# Nanobody design against a molecular chaperone from Enterobacteriaceae

The target chaperone, possibly a single domain of it: KLFYRPKAILPEKYSRWDNQLVLHKVSGGYRVENPTPYYMTVIGITAAPGQAVAQGFQTVMVAPKSSAMVKSAQFATPHVTTINDFGGKPTLPFRCNGDVCRAEVPKS

The starting nanobody, numbered sequentially along the chain: EVQLQASGGGLVQPGGSLRLSCAASGITSSIHMTSWYRQAPGKQREVVATIRMNGGARYQDSVEGRFTISRDMAKNTVYLQMNSLKPEDTAVYFCNAITIRGRFNEYWGQGTQVTVSS

Modelled complex:
Amino acid sequence: KLFYRPKAILPEKYSRWDNQLVLHKVSGGYRVENPTPYYMTVIGITAAPGQAVAQGFQTVMVAPKSSAMVKSAQFATPHVTTINDFGGKPTLPFRCNGDVCRAEVPKS
Amino acid sequence: EVQLQASGGGLVQPGGSLRLSCAASGITSSIHMTSWYRQAPGKQREVVATIRMNGGARYQDSVEGRFTISRDMAKNTVYLQMNSLKPEDTAVYFCNAITIRGRFNEYWGQGTQVTVSS
């Protein structure tokens, strides 16, 4: 039992946490920063939506409030695919300003 | 290579119960999560319930409280206990498994028909 677990750890059923990831271009790929309280599993980084992930891409589970190296080619607009709590695999485009890339928030 | 065998479907009256089984074979790495999906005629396949490696479960709103996902680690089998069945639950049910050791892999079982009709 987790008596000190804040309610914010249990987000709304369809809350998007993948849009909070930050990509930092580094030698060999990206350092993926996860500022959220949840594990974020990265299963692909591609140049465009619907592209197959490179044959040698290795999945990375990024721990809460941490970062991890993800080996990848670097792209002008990296598209990051993650696994959500229902096994869904959303893909988000990231816009880069210099070496720092942030998710594009969809306009509703 | 992981192969999934879904079974346990059938014809049942509204209010009845069924238990689906998803038996996994060919396992060479830990299964990260197992999910049940369903697809009704003319509709898109939708996720129903998911159980993660740590035992955590999530449910679609329309089945929460009525369906329970569970697993038997010794048998490499995941179950979906479906209670208080409604005609709206009529669909082909598919199990799905994800492994993430190295690259991402996804496996699908054959479907099992569930029909809820008076």
């Amino acid at each position: 039992k987790l008596f000190y677990r804040p309610k914010a750890i249990l987000p709304e059923k369809y809350s998007r946490w993948d849009n909070q990831l930050v990509l930092h271009k580094v030698s060999g790929g990206y350092r993926v920063e996860n500022p959220t309280p949840y594990y974020m599993t990265v299963i692909g980084i591609t140049a465009a939506p619907g592209q197959a992930v490179a044959q040698g891409f290795q999945t990375v589970m990024v721990a809460p409030k941490s970062s991890a190296m993800v080996k990848s080619a670097q792209f002008a607009t990296p598209h990051v695919t993650t696994i959500n709590d229902f096994g869904g695999k959303p893909t988000l485009p990231f816009r880069c300003n210099g070496d720092v890339c942030r998710a594009e928030v969809p306009k509703s | 290579e992981v192969q999934l065998q879904a079974s346990g479907g059938g014809l049942v009256q509204p209010g009845g119960s069924l238990r689906l089984s998803c038996a996994a074979s060919g396992i060479t790495s830990s299964i990260h999560m197992t999910s049940w999906y369903r697809q009704a005629p003319g509709k898109q396949r939708e996720v129903v319930a998911t159980i993660r490696m740590n035992g955590g479960a999530r449910y679609q709103d329309s089945v929460e409280g009525r369906f329970t996902i569970s697993r038997d680690m010794a048998k490499n089998t995941v179950y979906l206990q479906m209670n208080s069945l409604k005609p709206e639950d009529t669909a082909v049910y598919f199990c799905n498994a994800i492994t993430i050791r190295g690259r991402f892999n996804e496996y699908w079982g054959q479907g099992t028909q569930v029909t809820v009709s008076s």

All structures here are computed, and every effect on binding is a prediction drawn from them, not a measurement.

## 1. G102A

Is this binder improved by G102A? It appears not; predicted binding worsens sharply. In the parent sequence, G102 in CDR3 hydrogen-bonds through its backbone to the target's T59. With alanine, the model cannot place the nanobody reliably. Glycine allows backbone angles that other residues resist, and this loop may depend on them.

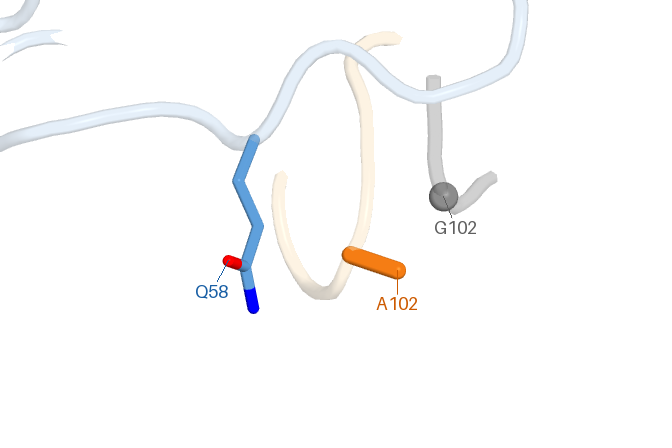
G102A near target Q58, with the old side chain gray, the new one orange and target residues blue. Each close-up shows one of several predicted models, with close polar atoms joined by dashes; a bond that most other predictions lack is treated as absent in the text.

## 2. R58K

Might the R58K variant be expected to bind more poorly? Yes, poorer binding is expected. R58 in CDR2 lies against the target's D85 and F86, forming a salt bridge with D85. Lysine keeps the charge but yields no dependable complex, suggesting that arginine's reach and flat guanidinium group matter too.

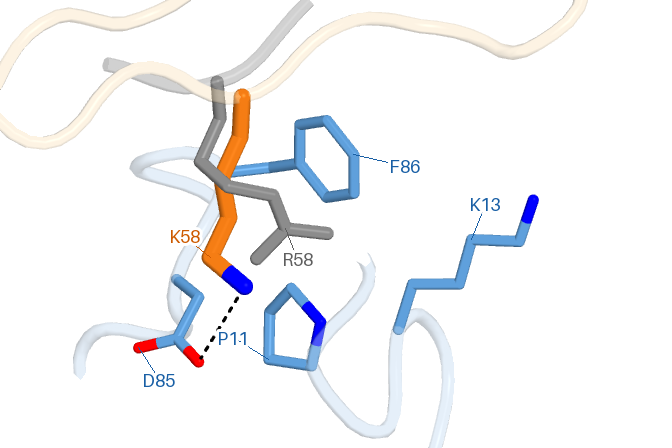
R58K with target residues P11, K13, D85 and F86.

## 3. I100H

Does I100H bring about stronger predicted binding than the parent sequence? No, it weakens greatly. I100 in CDR3 rests on the target's T59 and hydrogen-bonds to it through the backbone. Histidine leaves the binding mode uncertain, perhaps because a polar ring is a poor replacement for a branched hydrocarbon here.

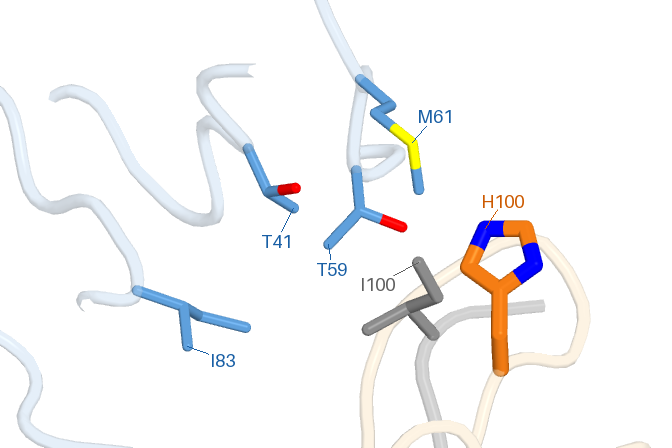
I100H overlaid on the parent pose, with target T41, T59, M61 and I83.

## 4. I98M

Is the I98M variant predicted to be an improvement? Yes, a large one. Isoleucine at this CDR3 position only grazes the target's I83, G87 and K89, whereas methionine settles against them, probably because its longer, flexible chain spans the gap.

The nanobody also repositions. Its I100 gains contact with target M61, while its T50 leans on F86 and moves its hydrogen bond from the backbone of F86 to that of D85. This variant becomes the parent sequence.

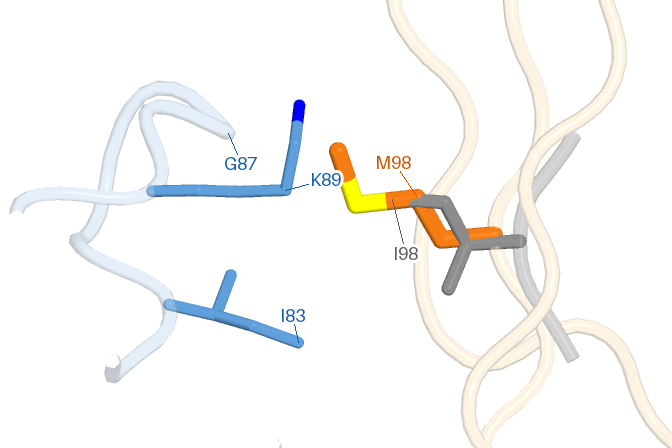
I98M with target I83, G87 and K89.

## 5. R52T and F104D

Does the variant with R52T and F104D retain less affinity than the parent sequence? Yes, far less is predicted. R52 in CDR2 forms a salt bridge with the target's D85, and F104 in CDR3 covers its I43, I83 and K89. The variant has no trustworthy pose. Threonine removes a charge partner and aspartate brings charge to a largely hydrophobic patch, so either could be responsible.

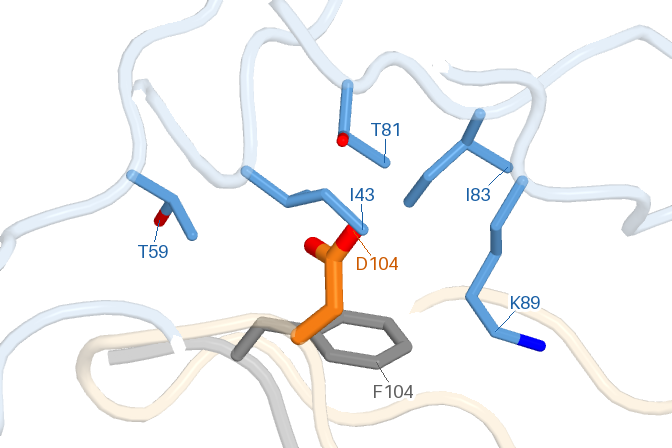
F104D overlaid on the parent pose, with target I43, I83 and K89.

## 6. H32Y

Does H32Y improve the binder? It appears so; modeled binding strengthens. H32 in CDR1 only brushes the target's T41 and I83. Tyrosine hydrogen-bonds to T41 and nestles against T41, M61 and I83, its ring and hydroxyl apparently suiting this mix of polar and nonpolar groups. The pose adjusts and binder M98 loses its close contact with target K89, but the substitution joins the parent sequence.

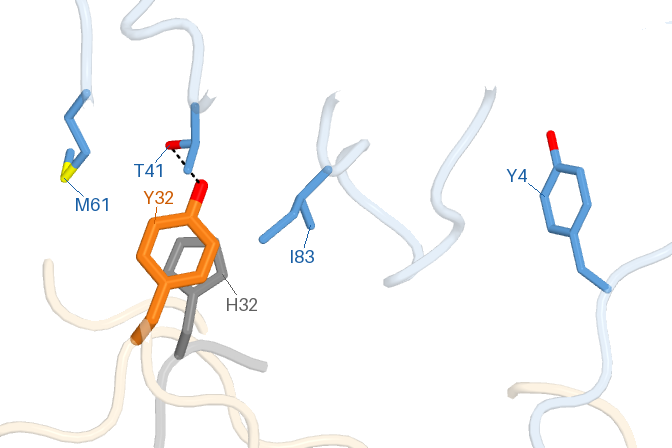
H32Y with target Y4, T41, M61 and I83.

## 7. G102R

Should we expect G102R to bind more poorly? Yes, poorer binding is predicted. Arginine preserves the backbone-to-backbone link with the target's T59, but glycine's other hydrogen bond to that residue disappears as the pose moves. The long new side chain finds no target contact to compensate.

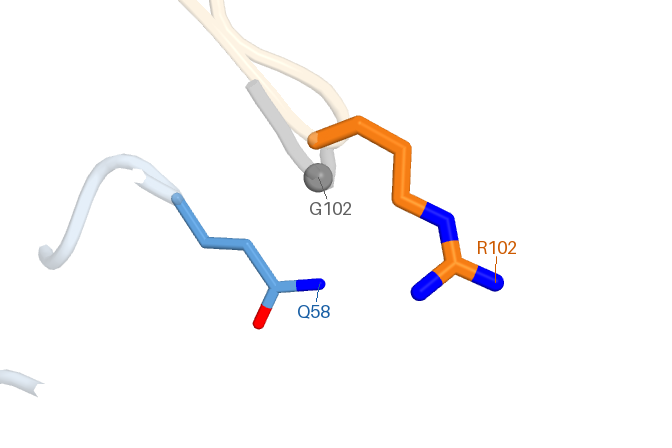
G102R beside target Q58.

## 8. R58N and I100G

Do R58N and I100G together bring about stronger binding? No, computed binding is much weaker. Asparagine cannot reproduce R58's salt bridge with the target's D85, and glycine removes the side chain that now lies across target T41, T59 and M61. No convincing complex emerges, and the cost cannot be divided between the substitutions.

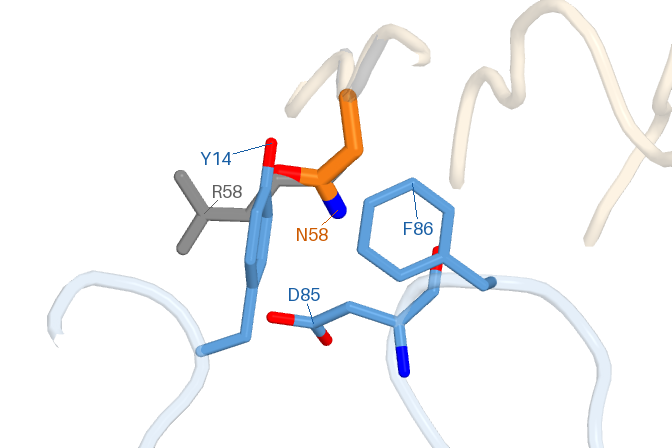
R58N overlaid on the parent pose, with target Y14, D85 and F86.

## 9. R52K and M98I

Is the variant with R52K and M98I predicted to improve on the parent sequence? No, it is a step backward. K52 maintains the salt bridge with the target's D85, but I98 only skims I83 and G87, where methionine fits closely. In the altered pose, binder Y32 loses its hydrogen bond to target T41 and its contact with I83. Undoing the earlier gain at 98 is a plausible cause, though lysine may contribute.

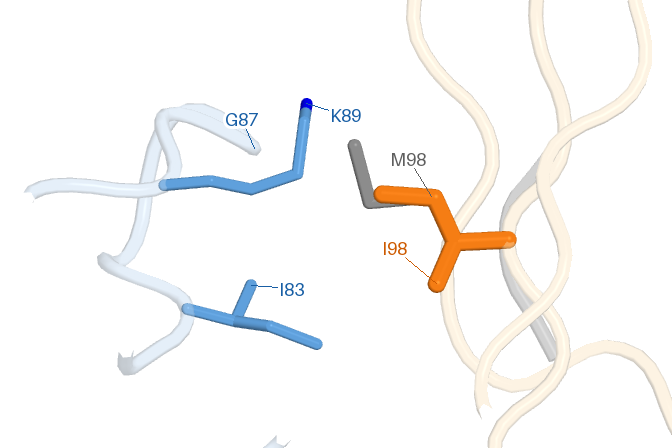
M98I with target I83, G87 and K89.

## 10. M98I and R103I

Does the variant with M98I and R103I retain less affinity? Yes, it is expected to retain less. I98 again falls short of a snug fit with the target's I83 and G87. R103 in CDR3 hovers by target Q55, F57, Q58 and T59, while isoleucine there rests on G56. The pose changes, and binder M33 parts from target D85. The new contact may not offset these losses, but neither substitution is isolated here.

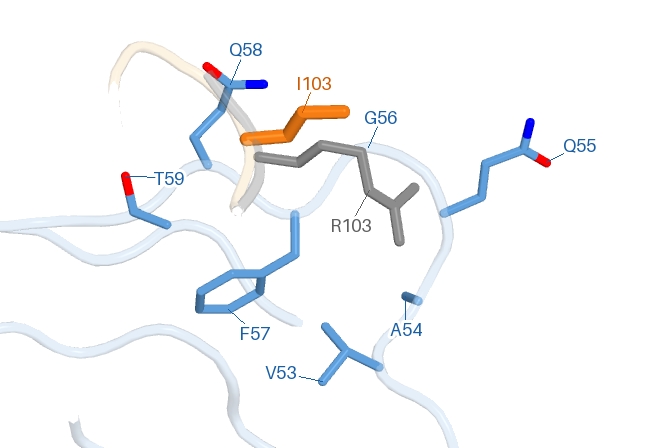
R103I beside the target stretch from V53 to T59.

## 11. G102S

Is the binder improved by G102S? It appears not; predicted binding worsens. Serine keeps glycine's backbone bonds with the target's T59 and even adds a hydrogen bond to Q58. However, the nanobody shifts and its M33 loses contact with target D85. As with alanine and arginine, the loop seems to pay for giving up glycine's freedom.

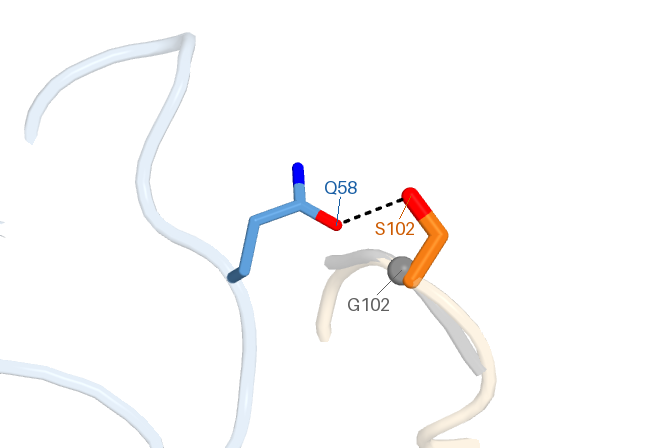
G102S beside target Q58.

## 12. I100Y

Might the I100Y variant be expected to bind more poorly? Yes, much poorer binding is expected. Isoleucine fits against the target's T41, T59 and M61, while tyrosine gives no credible docked arrangement. Together with the histidine result, this suggests that the site accommodates a compact aliphatic group better than a ring.

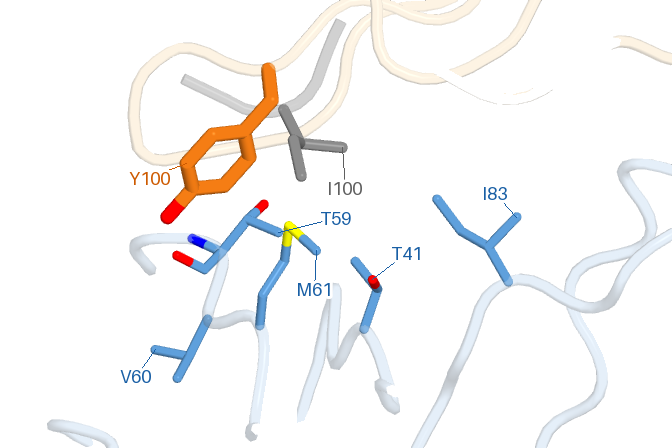
I100Y overlaid on the parent pose, with target T41, T59, M61 and I83.

## 13. E106D

Does E106D bring about stronger binding? No, modeled binding weakens. Both acids at this CDR3 position form a salt bridge with the target's K89. Aspartate is shorter, though, and keeping the bridge may pull the nanobody out of position: the pose moves and binder M33 comes away from target D85.

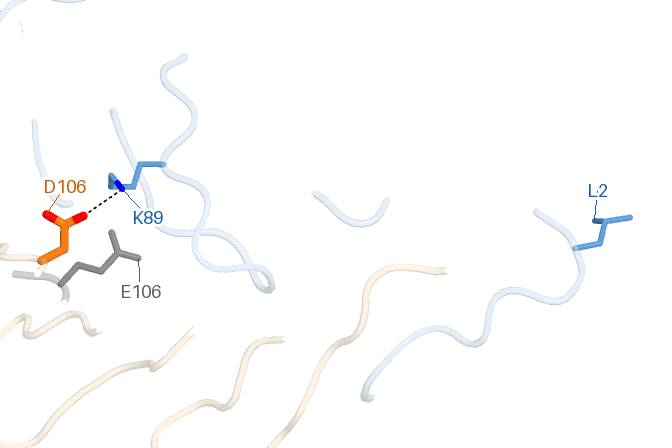
E106D with target L2 and K89.

## 14. Y59F and R103E

Is the variant with Y59F and R103E predicted to be an improvement? Yes, it is. At binder position 59 in CDR2, tyrosine and phenylalanine alike make only glancing contact with the target's F86. E103 replaces arginine's loose approach, sitting against target G56 and hydrogen-bonding to its backbone in a shifted pose. That makes R103E the likelier contributor, although neither substitution is tested alone. Both enter the parent sequence.

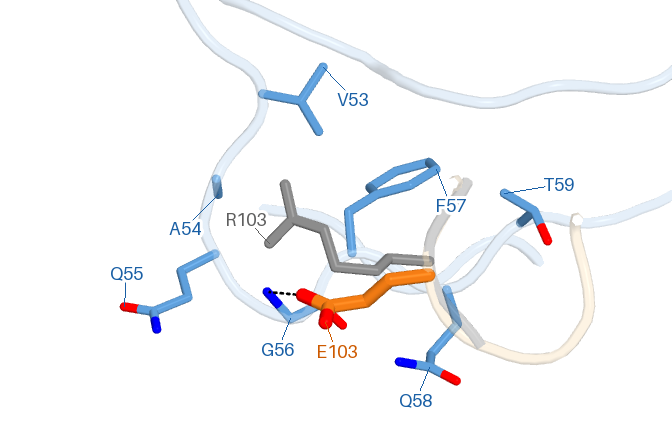
R103E beside the target stretch from V53 to T59.

## 15. R101A

Does the R101A variant retain less affinity than the parent sequence? No, it is predicted to retain about the same. R101 in CDR3 only grazes the target's T59, and alanine makes no lasting contact, so this side chain probably contributes little. The parent sequence keeps arginine.

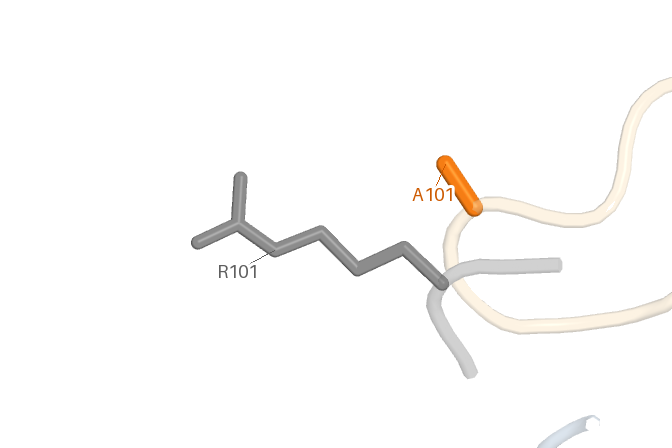
R101A, with no target residue close enough to be drawn.

## 16. Y32W and M98S

Do Y32W and M98S improve this binder? It appears not; predicted binding falls steeply. Tryptophan is bulkier and lacks the hydroxyl Y32 offers the target's T41. Serine is probably too short to replace M98 against target I83, G87 and K89. The model finds no reliable pose, and either substitution could account for that.

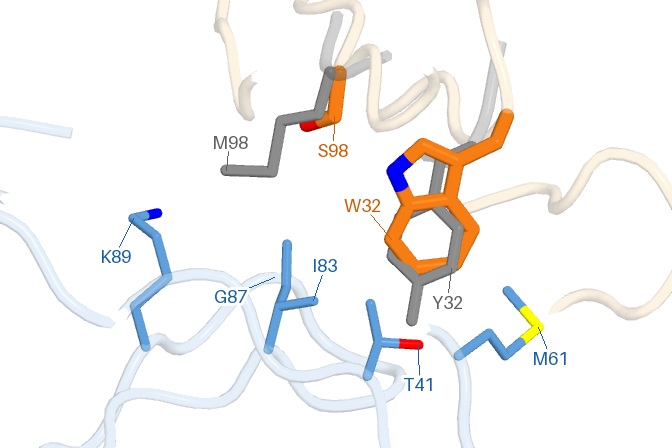
Y32W and M98S with target T41, M61, I83, G87 and K89.

## 17. M33L and R52K

Might the variant with M33L and R52K bind more poorly? Yes, weaker binding is expected. M33 in CDR1 lies against the target's D85 and G87, but leucine reaches only G87. K52 preserves arginine's contact and salt bridge with D85. The visible loss is at 33, yet both variants carrying R52K fare worse, so lysine cannot be assumed harmless.

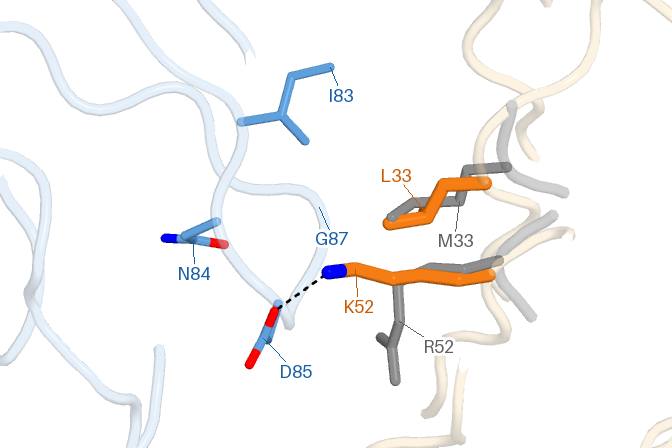
M33L and R52K with target I83, N84, D85 and G87.

## 18. F104S

Does F104S bring about stronger binding than the parent sequence? No, computed binding weakens greatly. Small, polar serine removes the ring that covers the target's I43, I83 and K89, and the pose becomes unreliable. Made alone, this substitution supports what the F104D pair could only suggest: the patch seems to need a large hydrophobic partner.

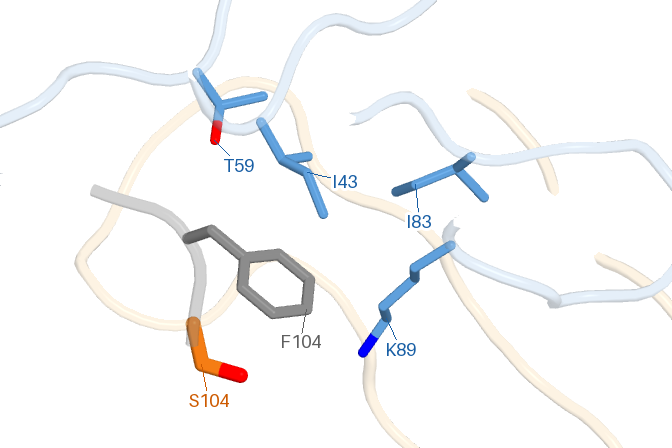
F104S with target I43, T59, I83 and K89.

## The resulting design

The best design carries H32Y, Y59F, I98M and R103E. It is predicted to bind far better than the starting nanobody, with a confidently modeled interface.

Its sequence: EVQLQASGGGLVQPGGSLRLSCAASGITSSIYMTSWYRQAPGKQREVVATIRMNGGARFQDSVEGRFTISRDMAKNTVYLQMNSLKPEDTAVYFCNAMTIRGEFNEYWGQGTQVTVSS

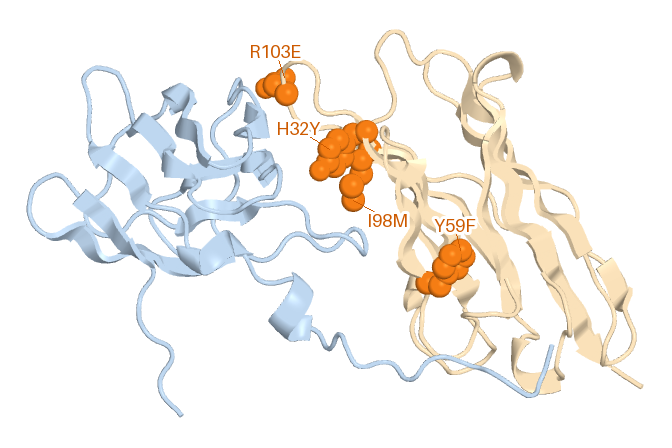
The final complex, with the target pale blue, the binder pale orange and side chains that differ from the start as orange spheres.

## What this target wants

The predictions favor close, mostly hydrophobic coverage of the target's T41, I43, M61 and I83. On the binder, that means tyrosine at 32 with its hydrogen bond to T41, long and flexible methionine at 98, compact isoleucine at 100 and a phenylalanine ring at 104.

Around the target's D85 to G87, they favor keeping the binder's R58 and, less certainly, R52 as salt-bridge partners for D85, supported by M33, V47 and T50. Target K89 pairs best with the full length of binder E106. Beside target T59, binder position 102 does best as glycine, while glutamate at 103 appears useful for engaging the backbone of target G56. Binder position 101 tolerates alanine.

The changes to avoid, according to these models, are rings at 100, small polar residues at 104, side chains at 102, and shorter replacements at 58, 98 and 106, even when they preserve the charge or hydrophobic character.